Side-chain swaps in a nanobody against a DUF2175 domain-containing protein

The target is a DUF2175 domain-containing protein: MAQFKCYECSRDVNTGQKFTFTKKGSVHYDCFVSSKRKTIDPEKAEMLRTLSLILDSELTHLLNLLRISPEDEASKEIEKSKYKEIEKAAGETTRRIDEL

The starting nanobody, numbered sequentially like the target, is: EVQLVESGGGLVQPGGSLRLSCAASGFDDANYFDSWVRQAPGKGLEWIGRIFGNGNTEYNPSLKSLVTISRDNSKNTLYLQMNSLRAEDTATYYCAKQSFWRKLYRGDDDEFDYWGQGTTVTVSS

All structures and effects come from comparing computed predictions, not from measurement.

In round 1, W101F with R106L is predicted to be detrimental to binding, so the starting design remains the parent sequence. In the binder's CDR3 loop, W101 hydrogen-bonds to the backbone of target F19 within a largely hydrophobic pocket, and R106 forms a salt bridge with target E79. The variant cannot be placed reliably, but neither new side chain can make those polar bonds, which may explain the decline.

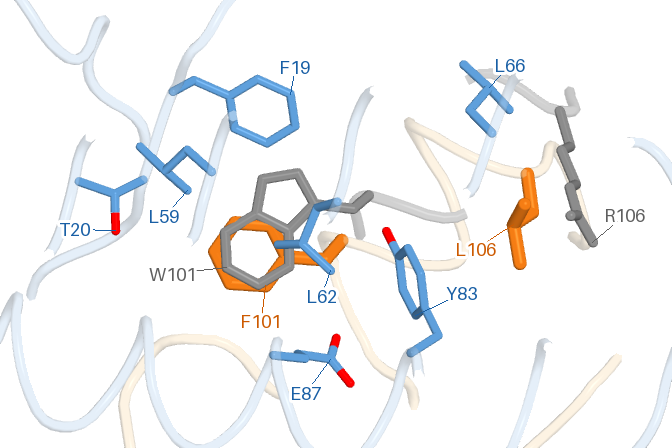
W101F and R106L near target F19, L62 and L66, with old side chains gray, new ones orange and target residues blue. Only one of the repeated predictions is pictured each time, with dashes for its possible hydrogen bonds; the text counts only contacts that most of the models share.

Per the model, L104I, R106L and D113E in round 2 probably impair recognition of the target. In the parent, binder L104 lies against target F4 and F19, R106 pairs with target E79, and D113 rests on target K84. No dependable structure emerges, and the lost charge cannot be separated from the two milder changes in shape.

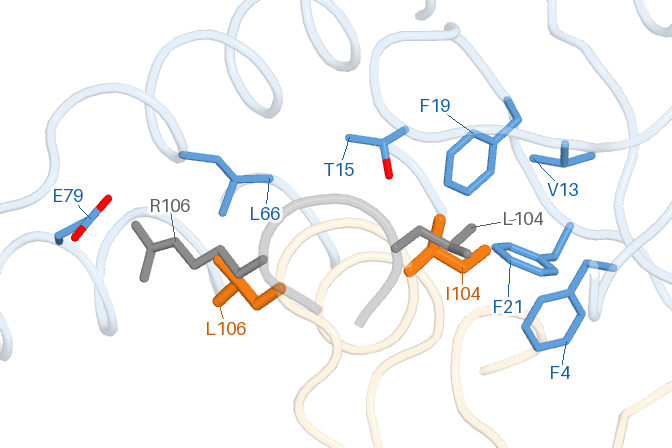
L104I and R106L with target F4, F19, L66 and E79.

Given D29Y and A30Y in round 3, the binder is expected to bind better. In CDR1, A30 reaches only target F21, whereas Y30 extends along target F21, T22 and K23. Binder D29 has no stable partner, and Y29 just grazes target K88. Broader coverage by the aromatic rings plausibly outweighs the loss of contact between binder D28 and target R95. Both swaps enter the parent sequence.

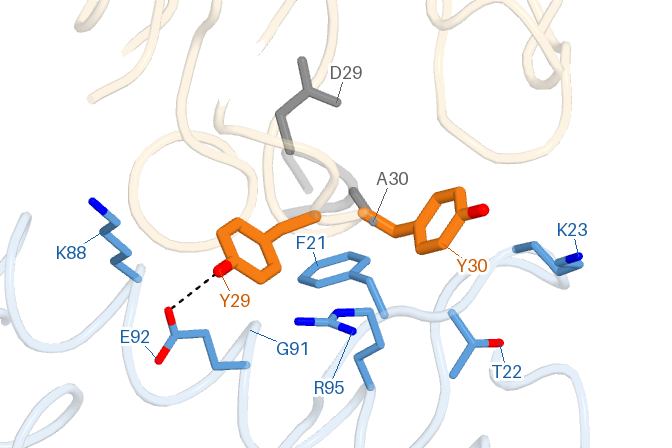
A30Y and D29Y with target F21, T22, K23 and K88.

In round 4, predicted affinity after Y29D, W101F and R106L stands below that of the parent sequence. Binder D29 settles against target G91. F101 still occupies the pocket at target L59 and L62 but lacks the tryptophan's hydrogen bond to target F19. Binder L106 only brushes target L66, giving up the arginine's backbone hydrogen bonds and salt bridge. Hydrophobic contact seems a poor substitute for these polar anchors.

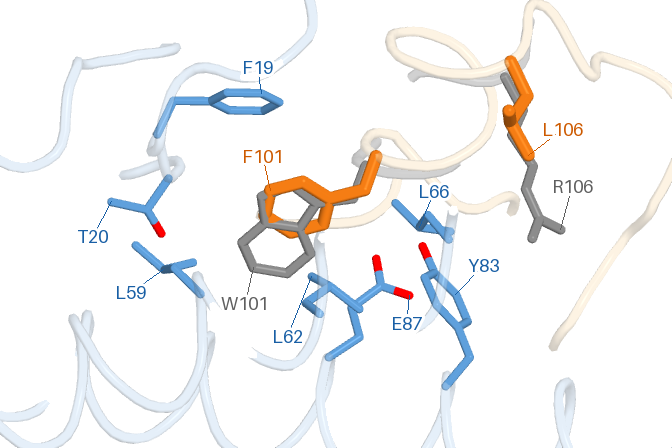
W101F and R106L with target F19, L59, L62 and L66.

Applied in round 5, Y30D, F100W and L104W are predicted to be highly detrimental to binding. Y30D removes the ring that lies along target F21 to K23, while the other swaps enlarge side chains that already meet target F4 and F21. Two tryptophans may crowd this patch, although the modelled complex is too uncertain to show it.

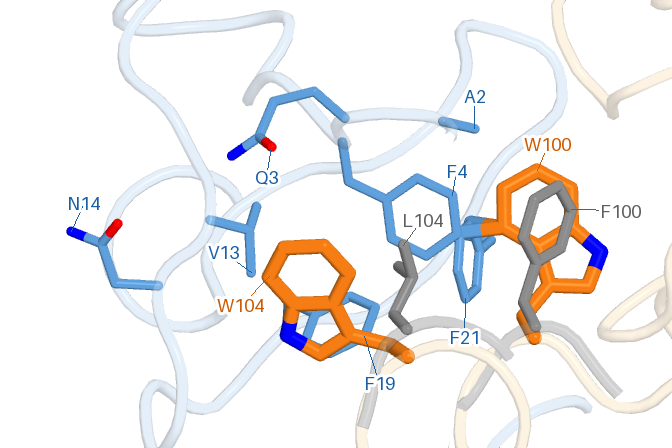
L104W and F100W with target F4, V13, F19 and F21.

According to the model, F100I alone in round 6 probably enhances recognition. The isoleucine keeps the phenylalanine's contacts with target F4 and F21. Around it, binder F33 gains target F4 and binder F52 gains target F21 and G25, though binder L104 and Y105 shed some contact. The smaller, branched side chain may let neighboring rings close in on the target. The swap is carried forward.

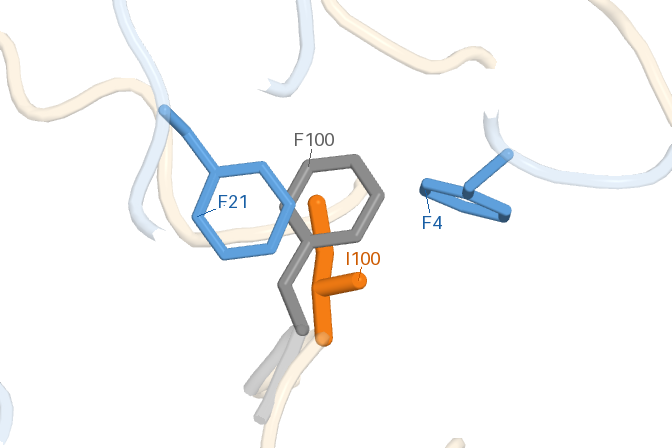
F100I with target F4 and F21.

If the binder is given K103L and E111Y, as in round 7, it is predicted to bind far worse. Binder K103 only skims target M1, and L103 finds no lasting contact. Binder E111 forms a salt bridge with target K80, which Y111 replaces with uncharged packing. Losing that charge pair is a plausible cost, but the swaps are not separated, and binder N31 also loses its bond to the backbone of target E87.

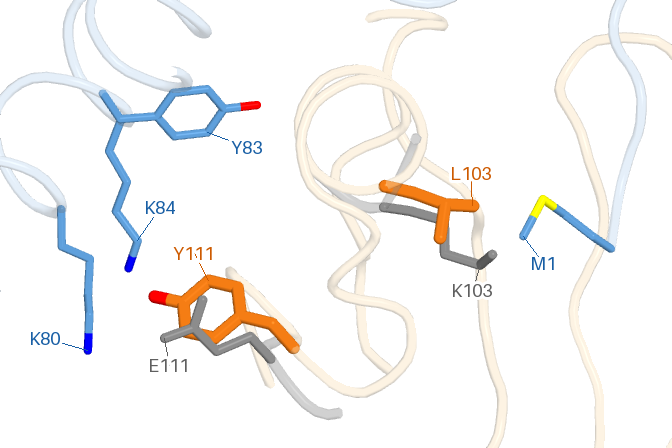
E111Y and K103L with target M1, K80, Y83 and K84.

Computed affinity after N31T in round 8 falls below that of the parent sequence. Threonine keeps the contact with target F21 but not the asparagine's hydrogen bond to the backbone of target E87, perhaps because its polar group has a shorter reach. Binder Y29 also parts from target E92, and binder F52 from target F21 and G25.

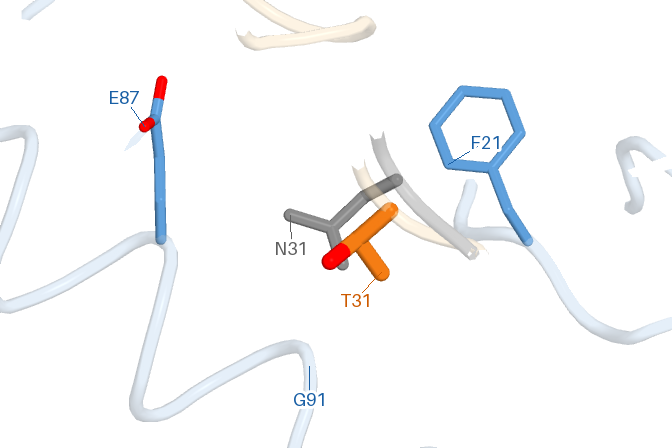
N31T with target F21, E87 and G91.

In round 9, Y29R with I100L is predicted to be unfavorable for binding. In the current parent, binder Y29 lies across target K88, G91 and E92, whereas R29 holds none of them. Binder L100 touches target F4 and F21 just as isoleucine does, yet the contacts that binder F33 and F52 gained in round 6 disappear. Either the missing ring or the altered branching could be responsible.

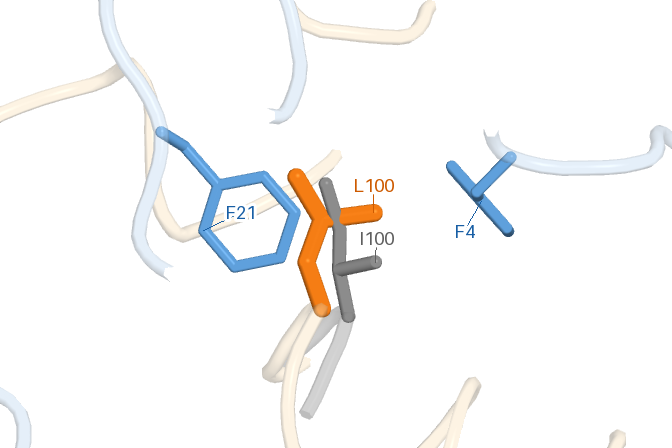
I100L with target F4 and F21.

Per the model, N31D, R102K and Y105D in round 10 probably impair recognition severely. In the parent, binder N31 bonds to the backbone of target E87, and R102 forms a salt bridge with its side chain. Binder Y105 covers target T15, F19, L63 and L66. The variant has no trustworthy placement, but new negative charges beside a glutamate and on a hydrophobic surface would both be chemically unfavorable.

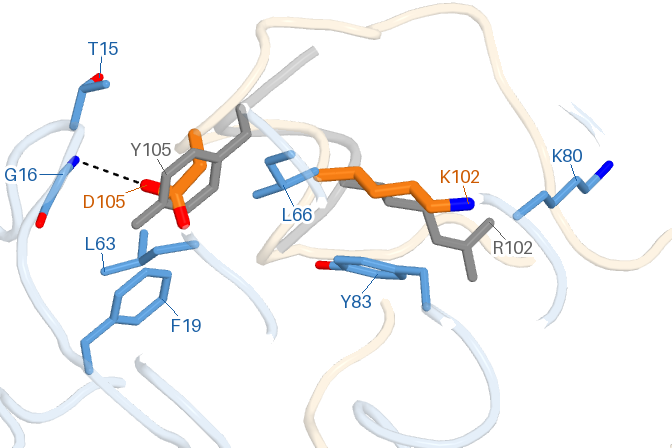
Y105D and R102K with target F19, L63, L66 and Y83.

With R102L and Y105L in round 11, the binder is expected to bind much worse. Binder L102 stays on target Y83 but cannot pair with target E87. Binder L105 retains target T15 and L66 while losing target F19, L63 and the tyrosine's hydrogen bond to the backbone of target Q17. Leucine appears to lack the reach and polar groups that these sites use.

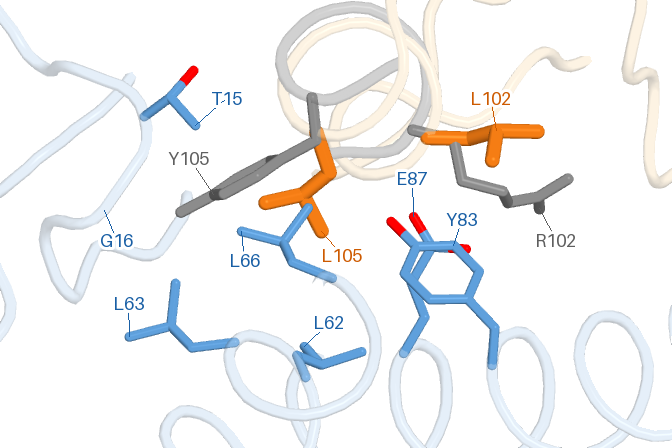
Y105L and R102L with target T15, L66, Y83 and E87.

In round 12, modelled affinity after Y30A and R102L stands far below that of the parent sequence. Binder A30 no longer reaches target K23, and L102 keeps target Y83 but loses target L66 and the salt bridge to target E87. As in round 11, binder N31 loses its backbone partner too, suggesting that the bonds around target E87 support one another.

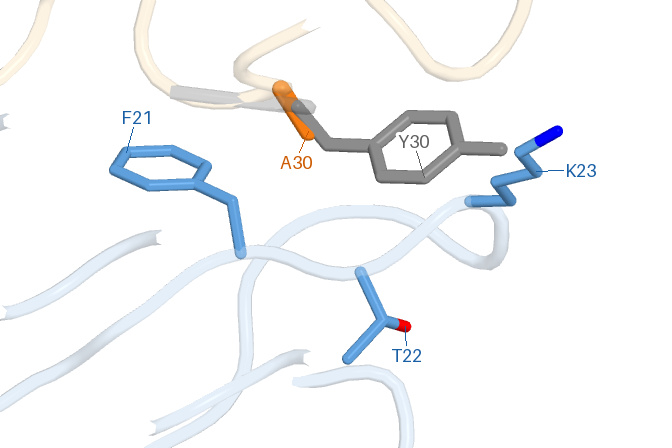
Y30A with target F21, T22 and K23.

Applied together in round 13, S99R and Y105L are predicted to be strongly detrimental. Binder S99 hydrogen-bonds to target E87, and arginine may be too large for that space despite its complementary charge. Y105L again removes the ring that meets target F19 and L63. Both explanations are tentative because the variant's position is unresolved.

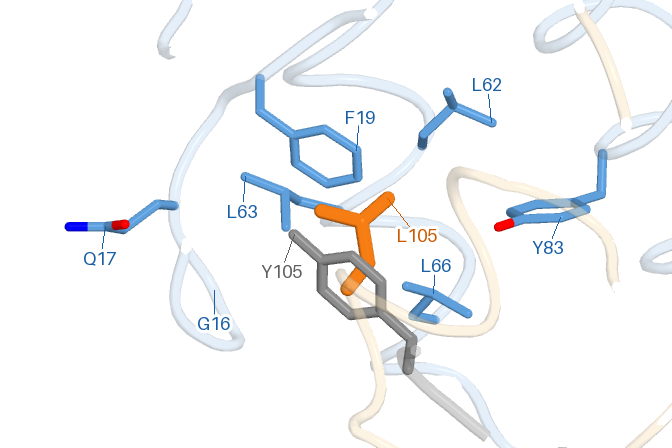
Y105L with target Q17, F19, L63 and L66.

The model indicates that F27R, S99H and Y105F in round 14 probably weaken recognition greatly. Binder F27 sits at the fringe, near target E92 and R95. The other swaps remove the binder hydroxyls that bond to target E87 and the backbone of target Q17. Those losses could matter, but without a reliable complex or separate swaps the cause remains open.

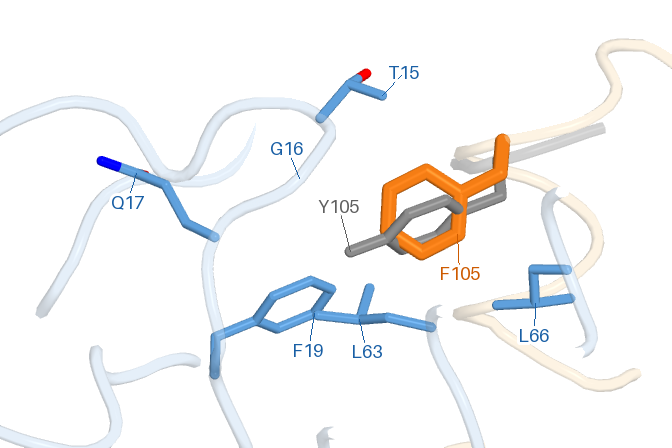
Y105F with target T15, Q17, F19 and L63.

Given Y30A, N31W and R102L in round 15, the binder is predicted to bind far worse. Binder W31 spreads over target T20, F21, E87, A90 and G91 but lacks the asparagine's hydrogen bond. Meanwhile, binder A30 scarcely reaches target F21, and L102 forfeits the salt bridge to target E87. The tryptophan's added surface apparently does not offset these losses.

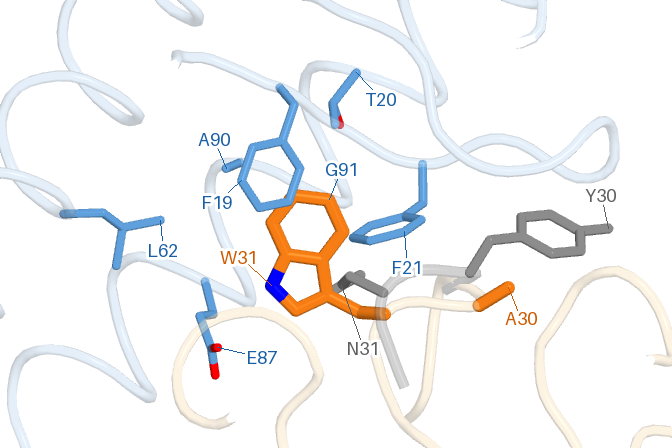
N31W and Y30A with target T20, F21, E87 and G91.

Predicted affinity after I100M in round 16 lies below that of the parent sequence. Methionine meets the same target residues, F4 and F21, so its own contacts do not explain the result. Binder F52, however, trades target F21 and G25 for target A2, which fits the idea that compact isoleucine helps position its neighbors.

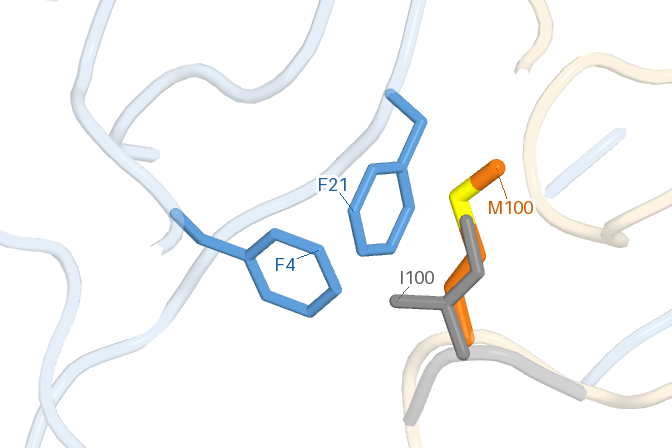
I100M with target F4 and F21.

In round 17, Y29A, N31D and R102H are predicted to be very harmful to binding. Binder A29 loses the tyrosine's hold on target K88, G91 and E92. Binder D31 and H102 only graze target E87, where the parent has a hydrogen bond and a salt bridge. An acid and a mostly neutral histidine are probably poor partners for this glutamate.

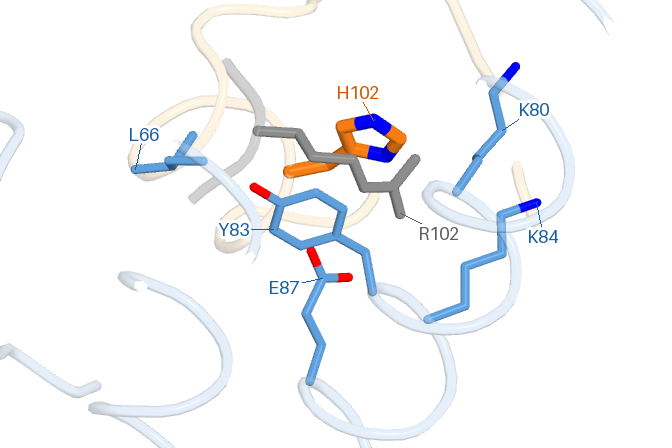
R102H with target L66, Y83 and E87.

Per the model, N31T, K103L and Y105W in round 18 probably enhance recognition greatly. Binder W105 keeps the tyrosine's contacts, including the bond to the backbone of target Q17, and adds target L62, as suits a larger ring that still donates a hydrogen bond. Binder L103 rests on target A2, and T31 exchanges the bond to target E87 for packing against target G91 and T94. Binder Y32 gains a bond to the backbone of target K88. N31T fares worse alone, and K103L far worse alongside E111Y, so the gain may reflect the tryptophan or the combination; no variant settles this. All three swaps join the parent sequence.

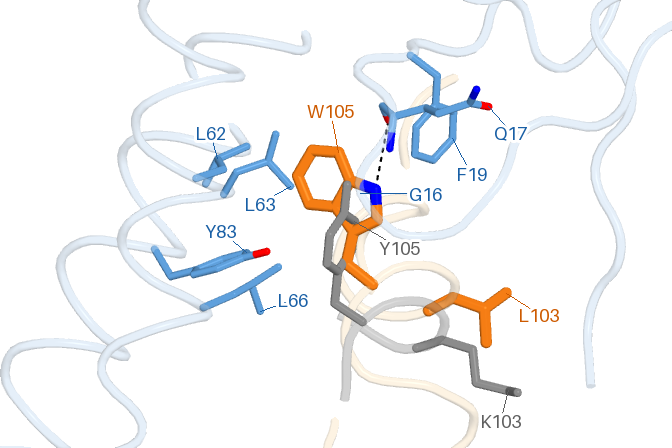
Y105W and K103L with target Q17, F19, L62, L63 and L66.

If the binder receives F52G and D108E, as in round 19, it is expected to bind far worse. Glycine removes the CDR2 ring that lies on target F4 and F21, and binder E108 loses the aspartate's faint contact with target M1 and A2. The aromatic packing looks like the larger loss, although neither swap is tested alone.

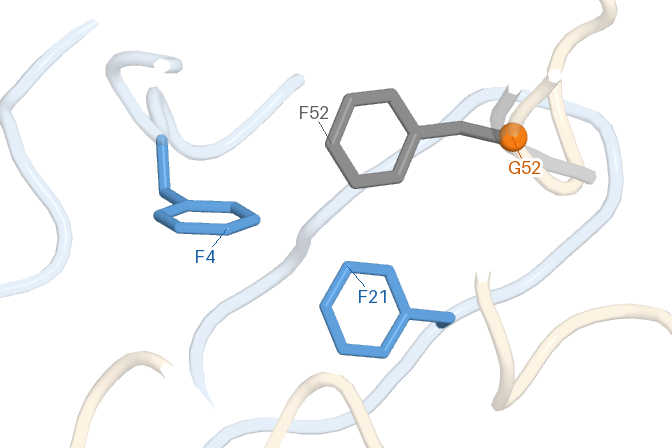
F52G with target F4 and F21.

The best design overall comes from round 18 and is predicted to bind far better than the start. It carries D29Y, A30Y, N31T, F100I, K103L and Y105W: EVQLVESGGGLVQPGGSLRLSCAASGFDYYTYFDSWVRQAPGKGLEWIGRIFGNGNTEYNPSLKSLVTISRDNSKNTLYLQMNSLRAEDTATYYCAKQSIWRLLWRGDDDEFDYWGQGTTVTVSS

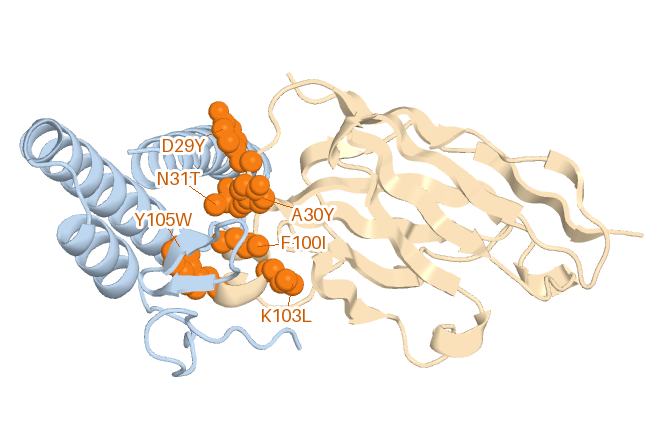
The whole final complex, with the target pale blue, the binder pale orange and side chains that differ from the start as orange spheres.

The predictions favor a binder that covers the target's hydrophobic strand and helix surfaces with rings that also hydrogen-bond to its backbone. Binder W101 and W105 do this around target F19, L59, L62, L63 and L66. The adjoining patch at target F4 and F21 is best served by binder F52, I100 and L104. Shape matters at binder position 100, where isoleucine outperforms phenylalanine and methionine in single swaps. In CDR1, the favored set is Y29 against the target helix at G91 to R95, Y30 along target F21 to K23, and a small neutral residue at position 31, with threonine favored only alongside L103 and W105.

Around this core, the predictions favor complementary polar groups: binder S99 and R102 for target E87, binder R106 for target E79, and binder E111 for target K80. They disfavor removing those charges, adding bulk at binder position 99, placing acids at 31 or 105, and stripping the rings from 29, 30, 52 or 105. These cautions rest on combined swaps, so they are firmer as a pattern than for any single position.